A surface that sets positive and negative charges side by side is awkward to bind: each buried charge needs a partner, and a side chain that suits one neighbour may repel the next. This site, on a UPF0058 family protein from Haloarculaceae, posed that problem to an antibody Fv across both loops and helices.

Target: MRKQELIHIHSLLVVTRQHLAEQADIEIPADAFDGYDDSGIGPTAIAERKDAHKAAVHQLLDGFQTTLNTHKKSADALTPSSESVDASPAQSS

Starting design: VH: QVQLQESGAEVMKPGASVKISCKATGYTFTDNEMEWVKQRPGHGLEWIGEIDPEYGETYYNEKFKGKATFTADTSSNTAYMQLSSLTSEDSAVYYCARVEYLVMYWGQGTTLTVSS VL: DIELTQSPATLSVTPGDSVSLSCRASQSVNRILHWYQQKSHESPRLLIKYAKTLESGIPSRFSGSGSGTDFTLSINSVETEDFGMYFCQQMYFYPPTFGGGTKLEIK

The structures and all effects on binding were computed, not measured. Numbering is sequential along each chain; H: and L: mark the antibody's heavy and light chains, and unprefixed residues belong to the target.

Initially, acidic heavy-chain residues formed salt bridges with R2, R49 and K50. CDR-H3 lay against the helix bearing D51, while the light chain touched D38, G40 and R49. Each round was compared with the reference, the best design up to that point.

The first round, H:L102F, was predicted to bind more weakly. In CDR-H3, the leucine had packed against D51 and A52 and hydrogen-bonded to D51 through its backbone. The mutant could not be placed reliably, so crowding by the larger ring was only a possible explanation.

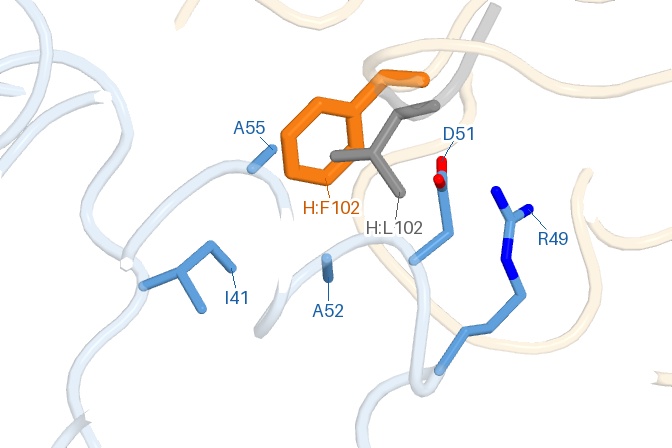
H:L102F near R49, D51 and A52, with the old side chain gray, the new one orange and target residues blue. Each close-up shows one of several predicted models, with close polar atoms joined by dashes; the discussion ignores those that don't recur across predictions.

L:Y94W, in CDR-L3, left predicted binding essentially unchanged. Tryptophan lay against R49 as tyrosine had, and H:L102 also reached that arginine. Either ring offers a flat face to an arginine, and the larger brought no evident advantage here.

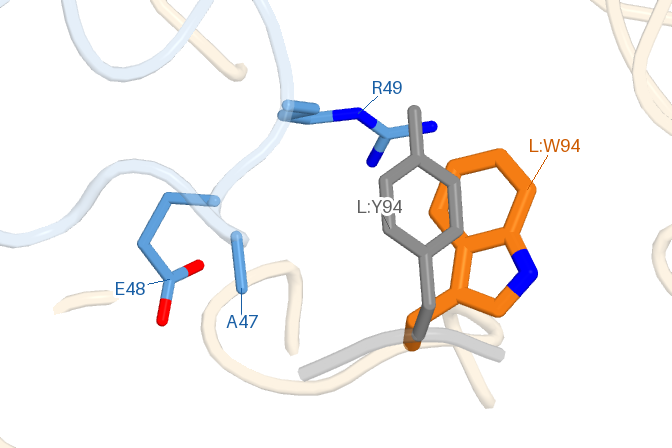
L:Y94W beside A47, E48 and R49.

H:E33P gave a predicted loss. This CDR-H1 glutamate sat near the like-charged D51, so removing it might have relieved repulsion. Proline also restricts the backbone and removes an amide hydrogen, but the modelled binding geometry was too uncertain to reveal a cause.

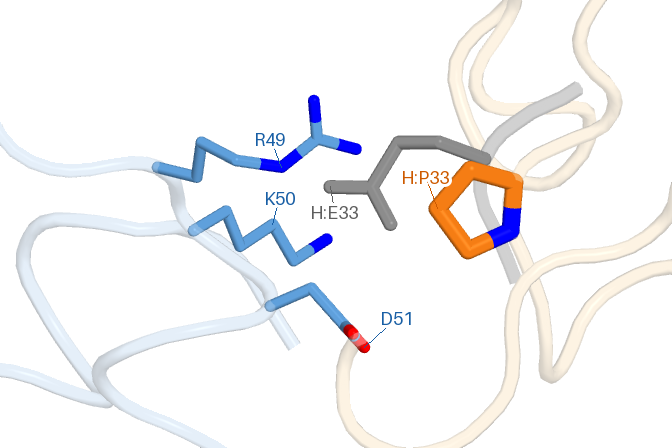
H:E33P near R49, K50 and D51.

With L:F93G, the design was predicted to bind more tightly and became the reference. The CDR-L3 phenylalanine had made no consistent target contact, and glycine only grazed E48. H:L102 gained packing on R49, while L:Y92 lost its hydrogen bond to the G40 backbone. Glycine may have let the loop settle differently, though the contacts did not clearly explain the gain.

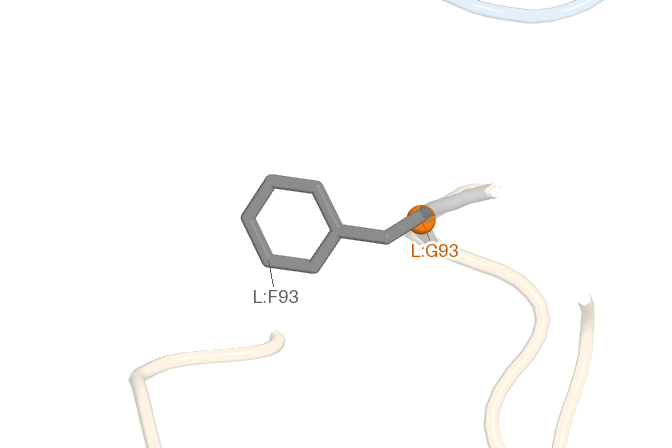
L:F93G, with no target residue close enough to be drawn.

H:V99I made little predicted difference and was not kept. Both branched side chains rested against D51 from CDR-H3, so the extra carbon found no new partner. L:Y94 also lost its packing on R49.

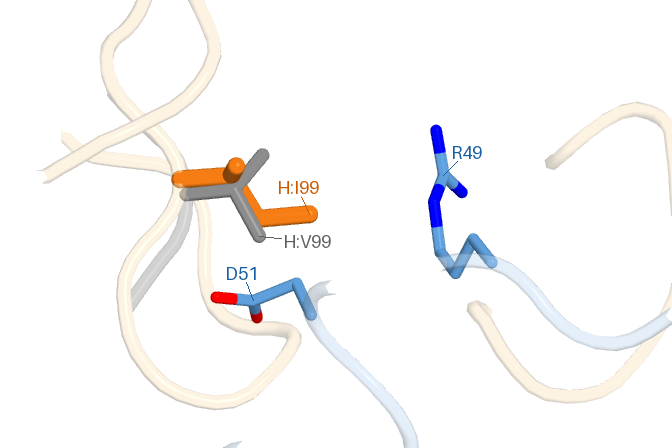
H:V99I near R49 and D51.

L:Y92R brought a large predicted gain and was carried forward. The CDR-L3 tyrosine had packed against I41. Arginine kept that contact, formed a salt bridge with E48 and restored the hydrogen bond to the G40 backbone. It probably suited this spot because its hydrocarbon stem could lie against a nonpolar residue while its charged tip reached an acid.

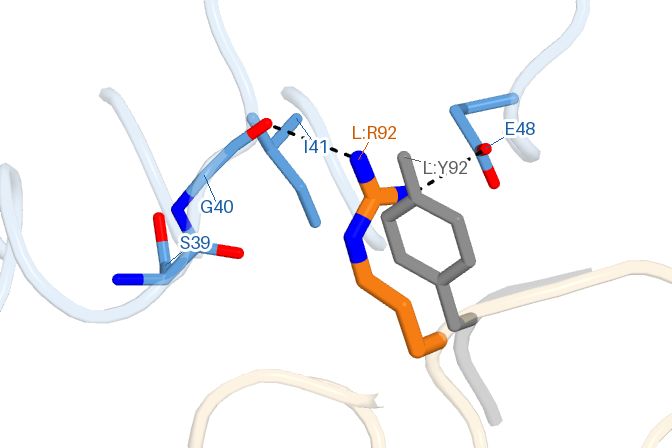
L:Y92R among S39, G40, I41 and E48.

The H:Y55L mutant was predicted to bind more weakly. From CDR-H2, tyrosine had packed on M1 and R2 and hydrogen-bonded to the M1 backbone, whereas leucine merely brushed R2. The target's N terminus apparently favored a broad ring with a polar tip over a purely hydrophobic group.

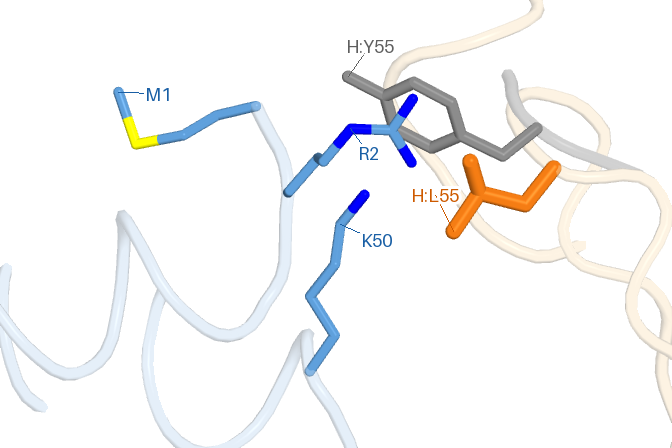
H:Y55L beside M1, R2 and K50.

Next came L:G93R/L:Y94A/L:P96Q, all in CDR-L3, and a predicted loss. L:R93 gained a salt bridge with E48, but L:A94 gave up the ring's packing on R49, and L:Q96 remained as marginal a contact as proline. Uncovering R49 may have outweighed a second bridge to an already paired acid, although the mutations could not be judged separately.

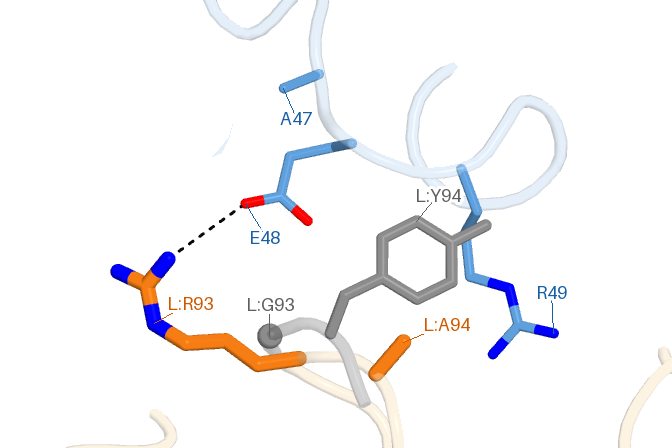
L:Y94A and L:G93R near A47, E48 and R49.

H:V99K/L:R31T/L:P96D was predicted to bind far more weakly. It added salt bridges from H:K99 to D51 and from L:D96 to R49, and L:T31, in CDR-L1, kept the packing on D38 while hydrogen-bonding to its backbone. However, the lysine also sat near the positive R49. The H:E54 bridge to K50, the L:R92 bond to G40 and the L:I32 packing on S39 all disappeared, despite new backbone hydrogen bonds elsewhere. The added charges may have cost more in burial and rearrangement than their pairing repaid.

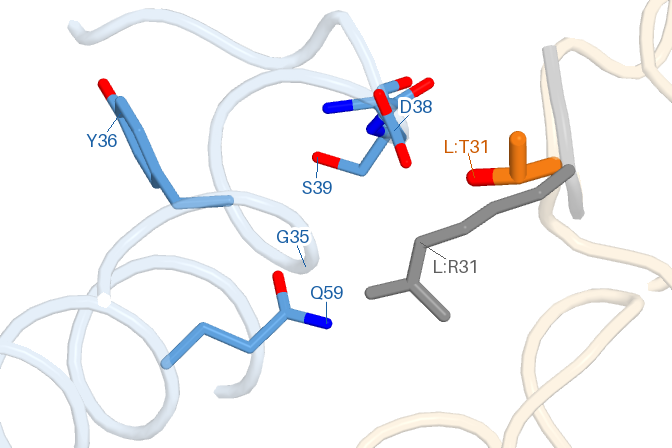
L:R31T near D38, S39 and Q59.

A predicted loss followed H:L102Q. Leucine by now packed against R49, D51, A52 and A55; glutamine retained the backbone hydrogen bond to D51 but packed only on the alanines. Together with the phenylalanine result, this suggested that the position needed both nonpolar character and a particular shape.

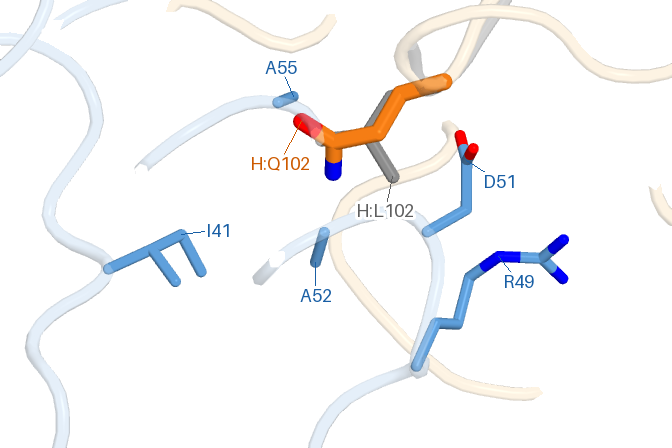
H:L102Q among R49, D51, A52 and A55.

H:E100R/L:Y94W/L:P95V was predicted to bind more tightly, and all three mutations entered the reference. L:W94 now packed on E48 as well as R49, hydrogen-bonded to the A47 backbone and used its own backbone to bond to R49. H:R100, like the glutamate before it, scarcely reached D51, and position L:95 stayed out of contact. H:Y55 and L:N30 gained hydrogen bonds to the backbones of R2 and D38, respectively, while L:R92 lost its bond to G40 and L:I32 its packing on I41.

Since L:Y94W alone had been neutral earlier, its richer contacts plausibly depended on the altered loop around it. The charge reversal near D51 may also have helped, so no single mutation could take the credit.

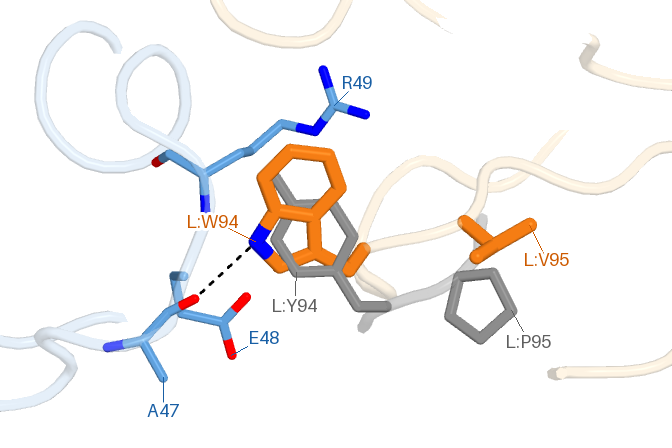
L:Y94W and L:P95V beside A47, E48 and R49.

For H:N32D/H:R100Q/L:R31K, the prediction was weaker binding. Locally, little changed: H:D32 in CDR-H1 still only skimmed K54, H:Q100 lost a faint contact with D51, and L:K31 preserved arginine's packing and salt bridge with D38. Farther away, H:E54 lost its bridge to K50, and both H:L102 and L:M91 came off R49. These indirect changes were the likelier explanation.

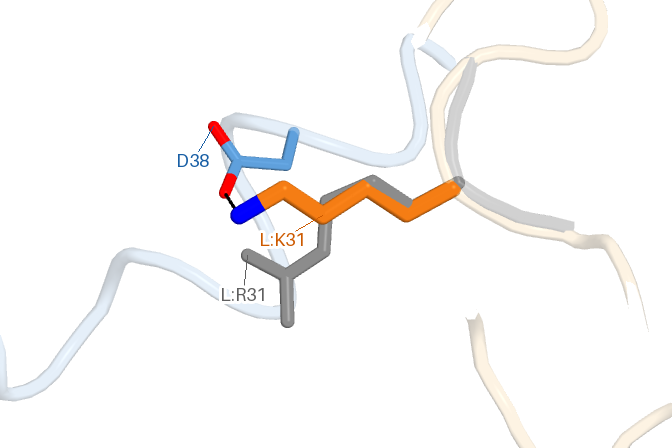
L:R31K beside D38.

H:Y101D was predicted to bind about as well as the reference, which stayed in place. The CDR-H3 tyrosine had packed along K54, A55 and H58. Aspartate lost the K54 contact and brought a like charge near D51, but kept the other packing and the backbone bond to D51. A new hydrogen bond to H58 may have balanced the account.

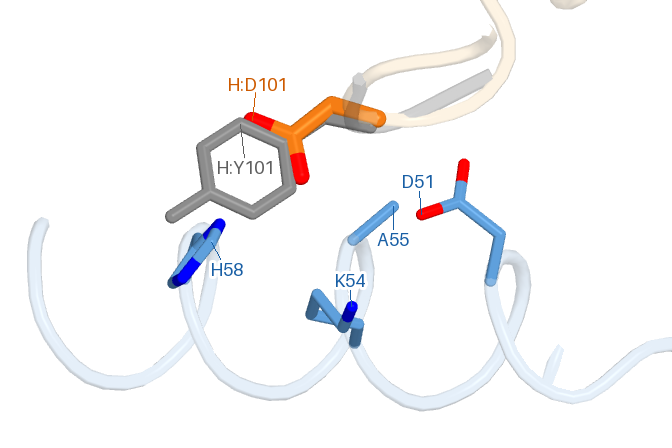
H:Y101D near D51, K54, A55 and H58.

H:E33D/H:L102S/L:W94P produced a large predicted loss. The shorter H:D33 escaped the repulsion from D51 but lost a salt bridge that glutamate had by then formed with K54. H:S102 added a hydrogen bond to D51 while surrendering all of leucine's packing, and L:P94 barely reached the loop that tryptophan had gripped. L:R92 regained its bond to G40, but H:Y55 lost its bond to R2 and L:M91 left R49. Stripping so much cover from R49 probably contributed, though the blame could not be divided.

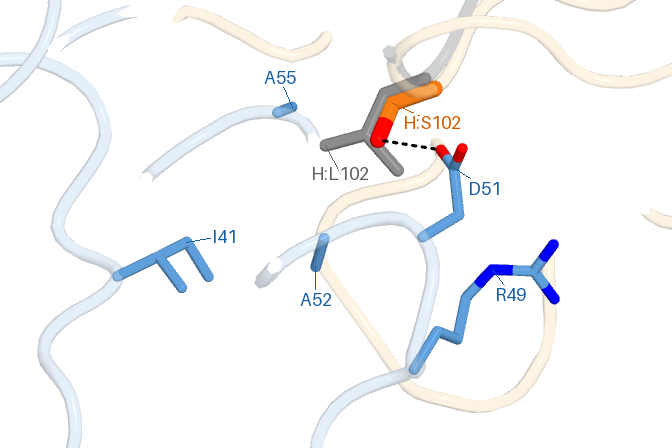
H:L102S among R49, D51, A52 and A55.

With H:Y101G, binding was predicted to be much weaker. The backbone bond to D51 survived, but all packing on K54, A55 and H58 vanished. Because aspartate had been tolerated, the likely need was a side chain reaching A55 and H58, aromatic or not; glycine may also have loosened the loop.

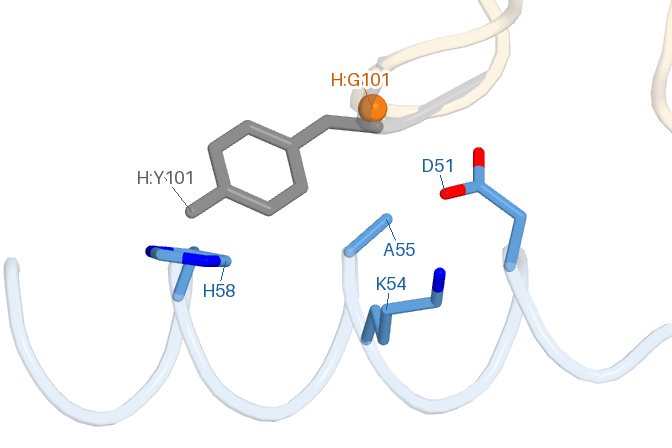
H:Y101G near D51, K54, A55 and H58.

The best design carried H:E100R and L:Y92R/L:F93G/L:Y94W/L:P95V. It had a confidently modelled interface and was predicted to bind far more tightly than the starting antibody.

Final design: VH: QVQLQESGAEVMKPGASVKISCKATGYTFTDNEMEWVKQRPGHGLEWIGEIDPEYGETYYNEKFKGKATFTADTSSNTAYMQLSSLTSEDSAVYYCARVRYLVMYWGQGTTLTVSS VL: DIELTQSPATLSVTPGDSVSLSCRASQSVNRILHWYQQKSHESPRLLIKYAKTLESGIPSRFSGSGSGTDFTLSINSVETEDFGMYFCQQMRGWVPTFGGGTKLEIK

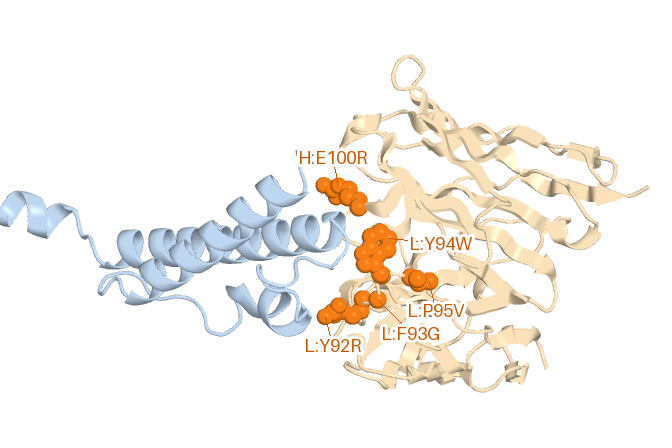
The final complex, with the target pale blue, the binder pale orange and side chains that differ from the start as orange spheres.

Overall, the predictions favored a binder that both paired and covered this target's charges. R49 was central, bridged by H:E35 and H:E50 and packed by H:L102, L:M91 and an aromatic ring at L:94. Acids at H:52 and H:54 met K50, one at H:57 met R2, and L:R31 met D38, although none of these pairings was tested alone. The clearest predicted preferences were arginine at L:92 for I41 and E48, glycine over phenylalanine at L:93, tyrosine at H:55 for the N terminus, leucine at H:102, and a side chain at H:101 able to engage A55 and H58. They argued against proline at H:33, aromatic or polar replacements at H:102, emptying H:101, and adding salt bridges at the expense of established contacts.